# Reshaping a minibinder against a Txe/YoeB toxin

The starting design is a helical minibinder of 92 residues. Its target is a Txe/YoeB family addiction module toxin from Lactobacillales.

Target sequence: MIFENKQDVLQLAPTFVLKQHRSVTKKDVPELIKRGLKDEYDEILEILRRKPTAHVRSNEQLKNYKGLKKAHSMRINGKERVVFTIDKVNQIVWIWSAFGHYNDN

Starting binder: DEEIQDIVQSVFSHASEEAQERQLELFQRAGQAAESGDKEDLREALEEIKAVAKEENIDEESLENALQFLAFDYRKDKNKDIANVFDDILDQ

This is the structural model for those sequences.
Amino acid sequence: MIFENKQDVLQLAPTFVLKQHRSVTKKDVPELIKRGLKDEYDEILEILRRKPTAHVRSNEQLKNYKGLKKAHSMRINGKERVVFTIDKVNQIVWIWSAFGHYNDN
Amino acid sequence: DEEIQDIVQSVFSHASEEAQERQLELFQRAGQAAESGDKEDLREALEEIKAVAKEENIDEESLENALQFLAFDYRKDKNKDIANVFDDILDQ
């Protein structure tokens, strides 16, 4: 695995549109704000707009996350992750979770 | 519904205008059926969404993401009956 420099990714032009599931905007992001993690989340959003495949923030493929076959995650910190999928054809990053790792019930 | 319009415009922008209008109607029907618990109508709408997408050569993974966006709340809220209908269609 080749790790990438986060600052080099952030210099790229944004080419992807982000679509956050309503549970992320209504539940997860408010919780991140309460815990002082909004800046880390916002940085991940800017990475995702530019290069969602970048090997930064422990980007890894997840196996069958809540029915999602090709989900990936980036770490916000040691506990919380942003879970997303990538549609390269339409240049969309779908964001499914940002708080409550493995909290699907 | 702005979310459904946004999904259709984002995923089916390269389809014909007729197919985009049809998909918008079908996605709205699927959303309403899921909310009301009408499993039969949900299945019918989802099957037609797949048929129209196949006819228009829409990427299968793109379609899956769009349908998963509708399905995801039912998995989180443990509405297994509705989630199972989505899973049946998505696993085909």
């Amino acid at each position: 695995m080749i790790f990438e420099n986060k600052q080099d990714v952030l210099q790229l032009a944004p080419t992807f549109v982000l679509k956050q599931h309503r549970s992320v905007t209504k539940k997860d992001v408010p919780e991140l704000i309460k815990r002082g993690l909004k800046d880390e989340y916002d940085e991940i959003l800017e990475i995702l707009r530019r290069k969602p495949t970048a090997h930064v923030r422990s980007n890894e493929q997840l196996k069958n996350y809540k029915g999602l076959k090709k989900a990936h995650s980036m770490r916000i910190n040691g506990k919380e992750r942003v879970v997303f999928t990538i549609d390269k054809v339409n240049q969309i990053v779908w964001i499914w979770s940002a708080f409550g790792h493995y909290n699907d019930n | 519904d702005e979310e459904i319009q946004d999904i259709v415009q984002s995923v089916f922008s390269h389809a014909s205008e007729e197919a985009q209008e049809r998909q918008l109607e079908l996605f709205q029907r699927a959303g309403q059926a899921a909310e009301s618990g009408d499993k039969e109508d949900l299945r019918e709408a989802l099957e037609e969404i797949k048929a129209v997408a196949k006819e228009e050569n829409i990427d299968e993974e793109s379609l899956e993401n769009a349908l998963q966006f509708l399905a995801f709340d039912y998995r989180k809220d443990k509405n297994k009956d509705i989630a199972n209908v989505f899973d049946d269609i998505l696993d085909q």

The binder's helix 4 lies across the target's strands and neighboring loops, with Phe69 and Phe72 against the target's His21 and Trp96. Helix 1 runs alongside, reaching the target's Lys19, Arg22 and Trp94.

All structures and binding outcomes here are computed from models, not measured. Changes always refer to binder residues, and each round starts from the running best.

## Round 1

Is the variant with Glu61→Asp, Ser62→Asn, Asn65→Arg and Lys76→Leu predicted to bind worse than the running best?

Result: Yes, far worse. The original helix 4 residues make a salt bridge to the target's Lys70 and hydrogen bonds to its Asp87, Asn90, Thr85 and Ser23. The variant cannot be placed reliably on the target, so no single change can be blamed.

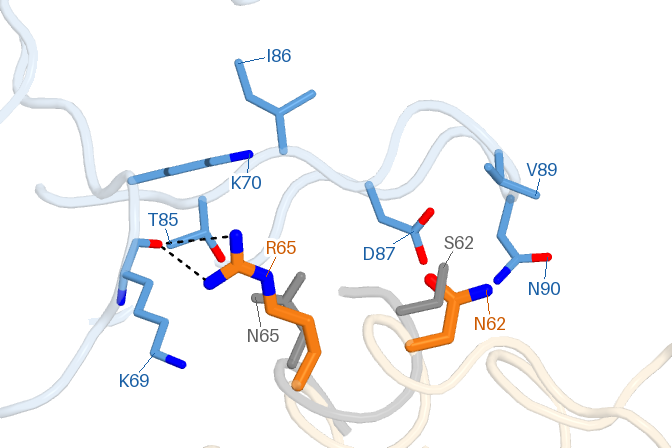
Asn65→Arg and Ser62→Asn near the target's Thr85, Asp87 and Asn90, with old side chains gray, new ones orange and target residues blue. Only one of the repeated predictions is pictured each time, with dashes for its possible hydrogen bonds; a bond that most other predictions lack is treated as absent in the text.

## Round 2

What is the expected binding outcome of Gln68→Lys and Phe72→Asn?

Result: Probably much diminished binding. Gln68 hydrogen-bonds to the target's Gly67 backbone, and Phe72 rests against its His21, Lys66 and Trp96. No convincing binding arrangement emerges for the variant. A small polar asparagine may be a poor substitute for a ring among these large side chains.

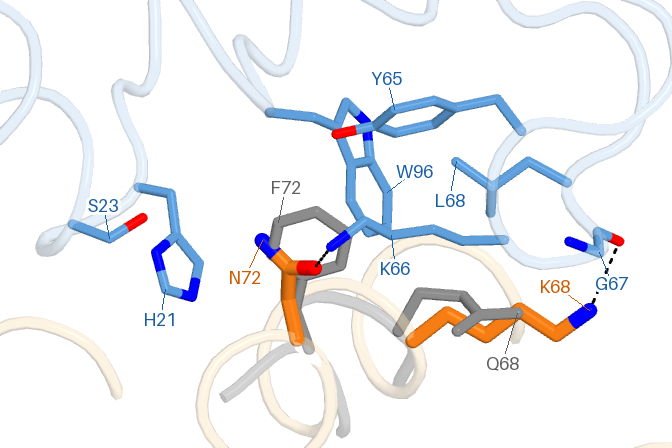
Phe72→Asn and Gln68→Lys beside the target's His21, Lys66, Gly67 and Trp96.

## Round 3

What do Ser10→Pro, Glu64→Phe, Phe72→Asn and Arg75→Val do to predicted binding?

Result: They weaken it greatly. The binder's placement is again uncertain. Besides the ring at 72, the changes remove the side chains that bond to the target's Lys19 and Lys69, and proline could distort helix 1.

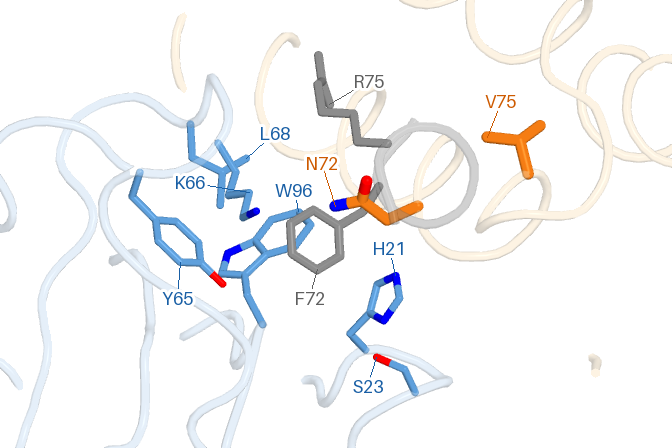
Phe72→Asn and Arg75→Val near the target's His21, Lys66 and Trp96.

## Round 4

If the variant with Asn65→Leu and Phe69→Asn were built, would it be expected to beat the running best?

Result: Probably not; it would fall short. Leu65 touches the target's Thr85 but cannot hydrogen-bond to it as asparagine does. Asn69 gains a bond to the target's Arg22 but loses the ring's packing against Lys19, Gln20 and His21. Either loss could matter.

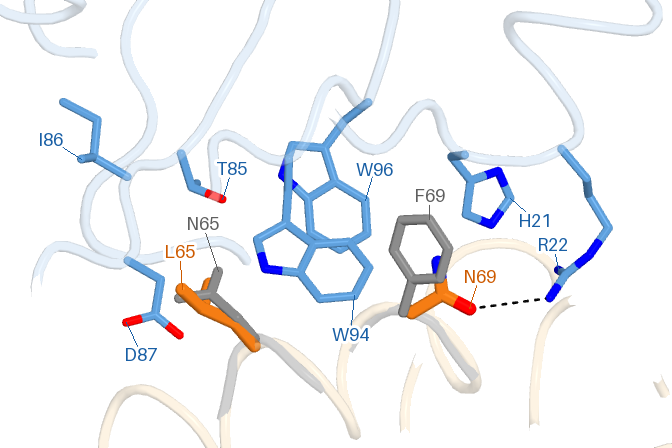
Phe69→Asn and Asn65→Leu with the target's His21, Arg22, Thr85 and Trp94.

## Round 5

Does the variant with Ala66→Leu and Phe72→Val retain less predicted affinity than the running best?

Result: Yes, far less. Position 66 only grazes the target's Trp94, before and after. Val72 still meets the target's His21 and Trp96 but no longer reaches Lys66, and the binder's hydrogen bonds to His21 and Ser23 disappear. Valine seems too short for this site.

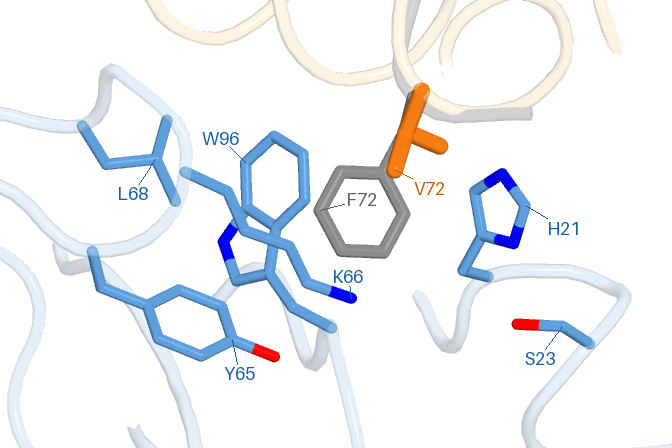
Phe72→Val among the target's His21, Lys66 and Trp96.

## Round 6

Is the variant with Ser13→His and Arg75→His predicted to bind worse than the running best?

Result: No, it is better, and becomes the running best. Arg75 hardly reaches the target's Lys66, whereas His75 packs against Lys66 and Gly67, perhaps helped by shedding a positive charge beside a lysine. His13, in a loop, adds a faint contact with the target's Asn90. Elsewhere, the binder's Phe72 gains the target's Tyr65, and its Asp91 pairs with Lys69.

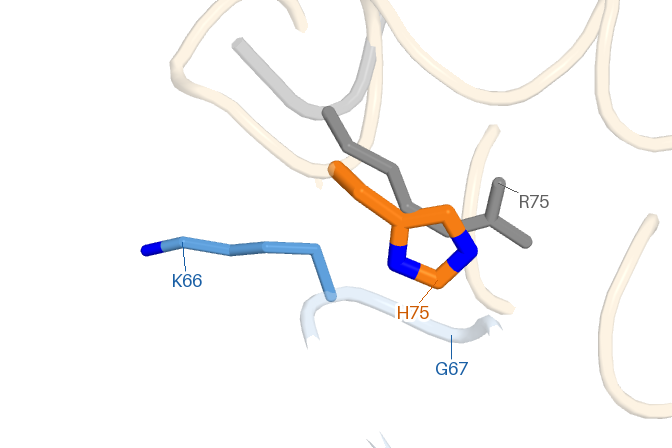
Arg75→His beside the target's Lys66 and Gly67.

## Round 7

What is the expected binding outcome of Glu61→Asp, Asn65→Gln, Lys78→Gly and Asp91→Asn?

Result: Probably unchanged binding, so the running best stays. The longer Gln65 keeps the bond to the target's Thr85 and adds one to the Ile86 backbone. However, Asp61 loses the salt bridge to the target's Lys70, and Asn91 reduces the one with Lys69 to a hydrogen bond. Loop position 78 stays off the interface. Gains and losses may cancel.

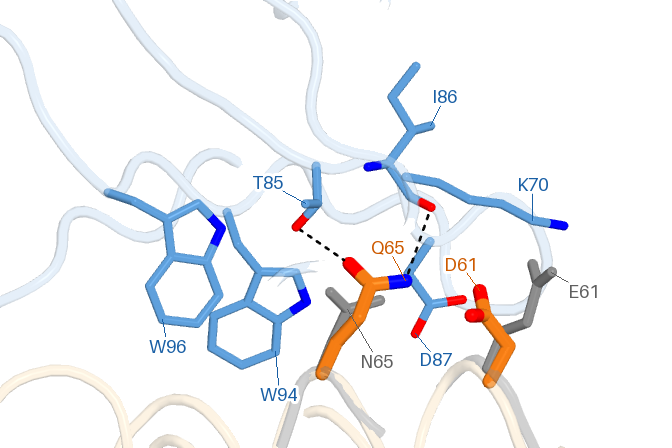
Asn65→Gln and Glu61→Asp near the target's Lys70, Thr85 and Ile86.

## Round 8

What do Asn65→Gln and Lys76→Glu do to predicted binding?

Result: Nothing notable; it holds steady, and neither change is kept. Gln65 again reaches the target's Ile86 backbone and also bonds to Trp94. Glu76 gives up the lysine's hydrogen bond to the target's Ser23, possibly offsetting that gain.

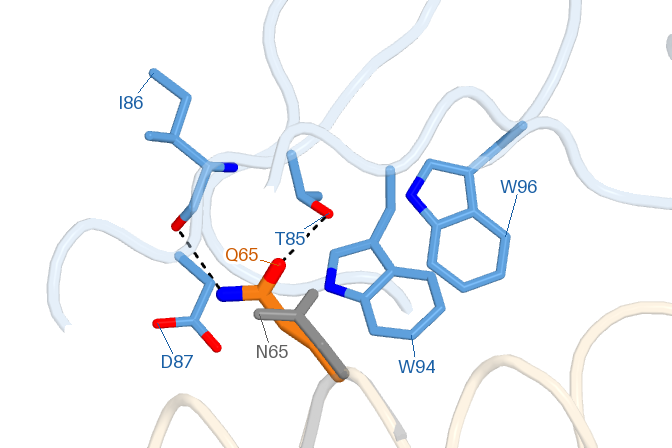
Asn65→Gln with the target's Thr85, Ile86 and Trp94.

## Round 9

If the variant with Ile7→Val and Gly31→Asp were built, would it be expected to beat the running best?

Result: Most likely, yes, and both changes carry forward. Val7 in helix 1 leans on the target's Trp94 just as isoleucine does, and position 31 in helix 2 has no lasting target contact either way. The binder's Lys76 gains a salt bridge to the target's Asp28, while its Phe69 loses some packing. These contacts do not clearly explain the gain.

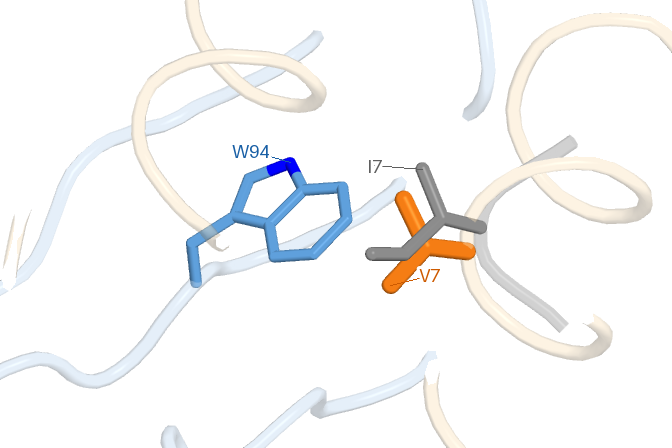
Ile7→Val against the target's Trp94.

## Round 10

Does the variant with Phe72→Met and Asp73→Asn retain less predicted affinity than the running best?

Result: No, it retains about the same, and the running best stays. Met72 loses the target's Tyr65 but keeps His21, Lys66, Leu68 and Trp96, suggesting that a long hydrophobic side chain can stand in for the ring. Position 73 only brushes the target in both forms.

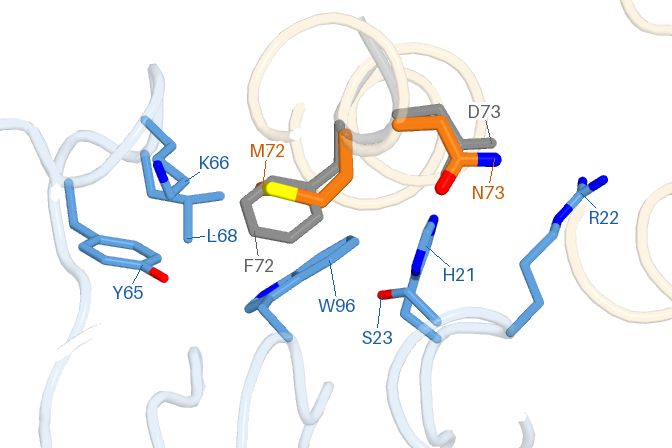
Phe72→Met and Asp73→Asn near the target's His21, Arg22, Lys66 and Trp96.

## Round 11

Is the variant with Ser62→Ala and Gln68→Glu predicted to bind worse than the running best?

Result: Yes, it is worse. Without a hydroxyl, Ala62 cannot bond to the target's Asp87 and Asn90. Glu68 loses the bond to the target's Gly67 backbone and sets a charge against Leu68 and Trp96, which may be costly. The binder's salt bridge to Asp28 also goes.

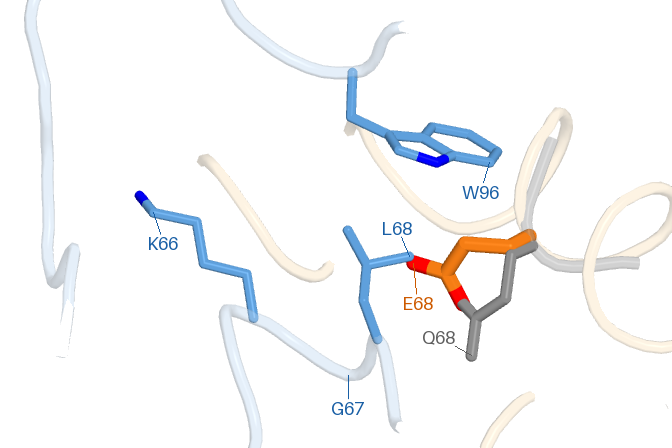
Gln68→Glu beside the target's Gly67, Leu68 and Trp96.

## Round 12

What is the expected binding outcome of Glu3→Lys, Ser62→Ile, Gln68→His and Lys76→Ile?

Result: Probably much diminished binding. Ile62 trades the serine's hydrogen bonds for packing on the target's Asp87 and Val89, and Ile76 forfeits the links to Ser23 and Asp28. His68 moves its backbone partner from the target's Gly67 to Lys66, while position 3 remains marginal. The lost polar bonds are a plausible cause.

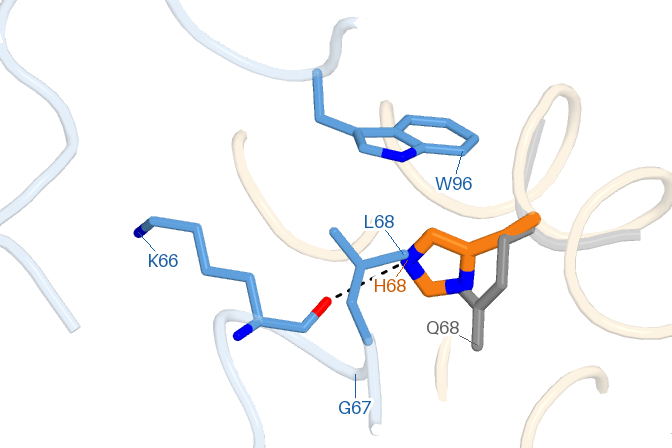
Gln68→His with the target's Lys66, Gly67, Leu68 and Trp96.

## Round 13

What do Glu3→Ala and Asp73→Gly do to predicted binding?

Result: Nothing notable, and neither is kept. In the running best, both acidic residues only skim the target's Arg22, so there may be little to lose. Gly73 drops that contact, but Ala3 packs against the arginine and the binder's Asp1 forms a salt bridge with it.

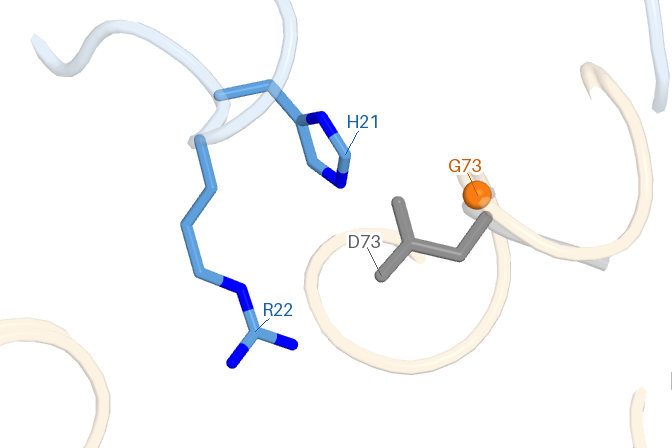
Asp73→Gly near the target's His21 and Arg22.

## Round 14

If the variant with Asp59→Thr and Phe72→Asp were built, would it be expected to beat the running best?

Result: Probably not; it would fall far short. Asp59, in a loop, touches the target's Val89, while Phe72 fills the site around Trp96. The variant finds no dependable position on the target. A short, charged aspartate probably suits that largely nonpolar site badly.

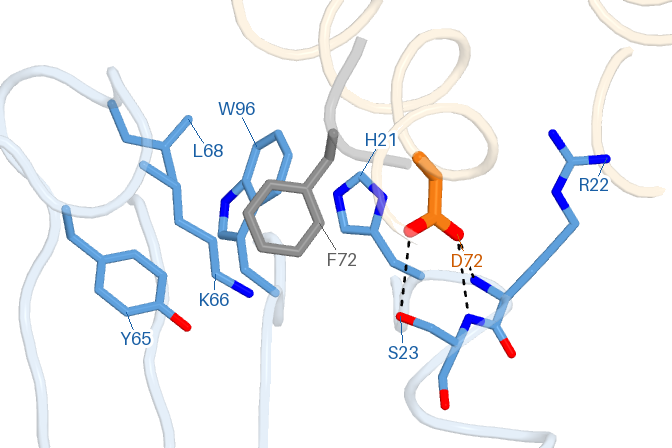
Phe72→Asp among the target's His21, Tyr65, Leu68 and Trp96.

## Round 15

Does the variant with Val11→Ile and Phe72→Ala retain less predicted affinity than the running best?

Result: Yes, far less. Position 11 in helix 1 makes only glancing contacts either way. Ala72 keeps the target's His21 and Trp96 but loses Tyr65, Lys66 and Leu68, so an underfilled site is the likelier explanation.

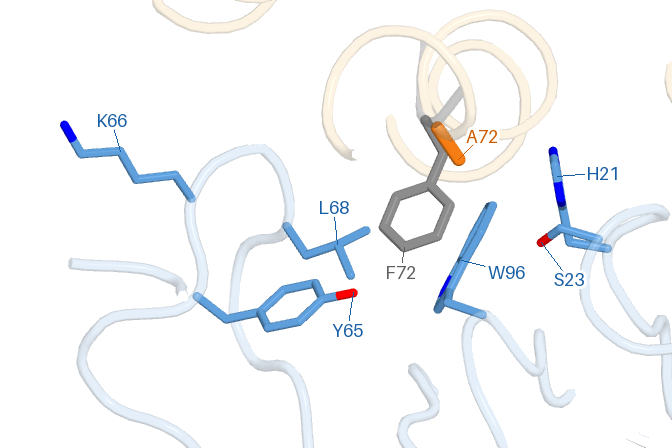
Phe72→Ala with the target's His21, Tyr65, Lys66, Leu68 and Trp96.

## Round 16

Is the variant with Asn65→Gln, Leu67→Ile, Gln68→Asn and Phe69→Tyr predicted to bind worse than the running best?

Result: No, it is better, and all four changes are kept. Tyr69 preserves the ring's contacts with the target's His21 and Trp94, adding packing on Arg22 and a hydrogen bond to its backbone. Gln65 adds the bond to the target's Ile86 backbone. Asn68 still lies against the target's Leu68 and Trp96 but loses the Gly67 bond, which therefore seems dispensable. Position 67 stays off the interface. The new hydrogen bonds may help, though no change can be credited alone.

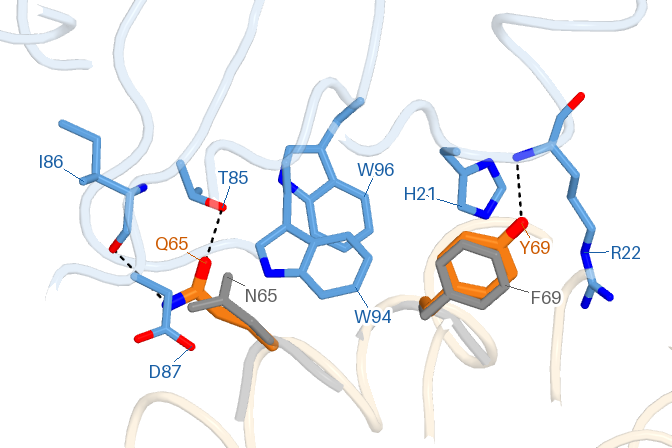
Phe69→Tyr and Asn65→Gln with the target's His21, Arg22, Ile86 and Trp94.

## The best design

The round 16 variant is the overall best, with a confidently modelled interface and far better predicted binding than the start. It combines the changes from rounds 6, 9 and 16. In this model, the binder's Asp31 also forms a salt bridge with the target's Arg22.

Final binder: DEEIQDVVQSVFHHASEEAQERQLELFQRADQAAESGDKEDLREALEEIKAVAKEENIDEESLEQAINYLAFDYHKDKNKDIANVFDDILDQ

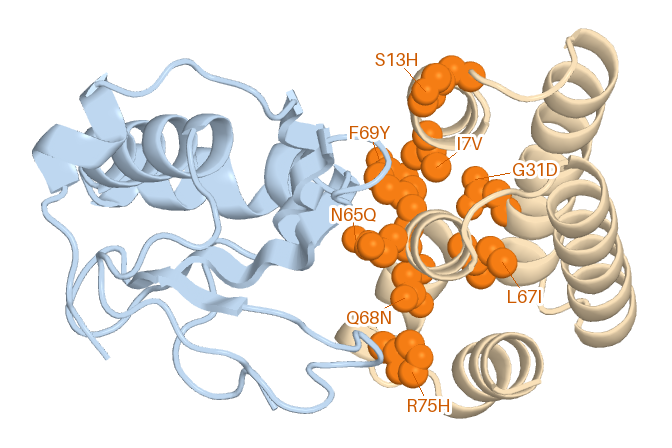
The final complex, with the target pale blue, the binder pale orange and side chains that differ from the start as orange spheres.

## What this target wants

The predictions favor an interface carried by helix 4, although every round combines changes, so preferences at single positions are inferences. The clearest is a large hydrophobic side chain at binder position 72, against the target's His21, Lys66, Leu68 and Trp96. Phenylalanine fits and methionine appears tolerated, while every variant with Ala, Val, Asn or Asp there fares far worse.

Nearby, the models favor an aromatic ring at binder position 69, with tyrosine in the best design, and neutral amides at 65 and 68. They also favor Ser62 for bonding to the target's Asp87 and Asn90, and His75 against its Lys66 and Gly67. At the edges, the binder's Asp6, Glu61, Glu64 and Asp91 meet target lysines, its Lys76 meets Asp28, and its Val7 covers Trp94. Binder positions 3 and 73 look forgiving.

The predictions argue against small side chains at 69 or 72, charges at 68, and nonpolar replacements for the hydrogen-bonding residues at 62, 65 and 76.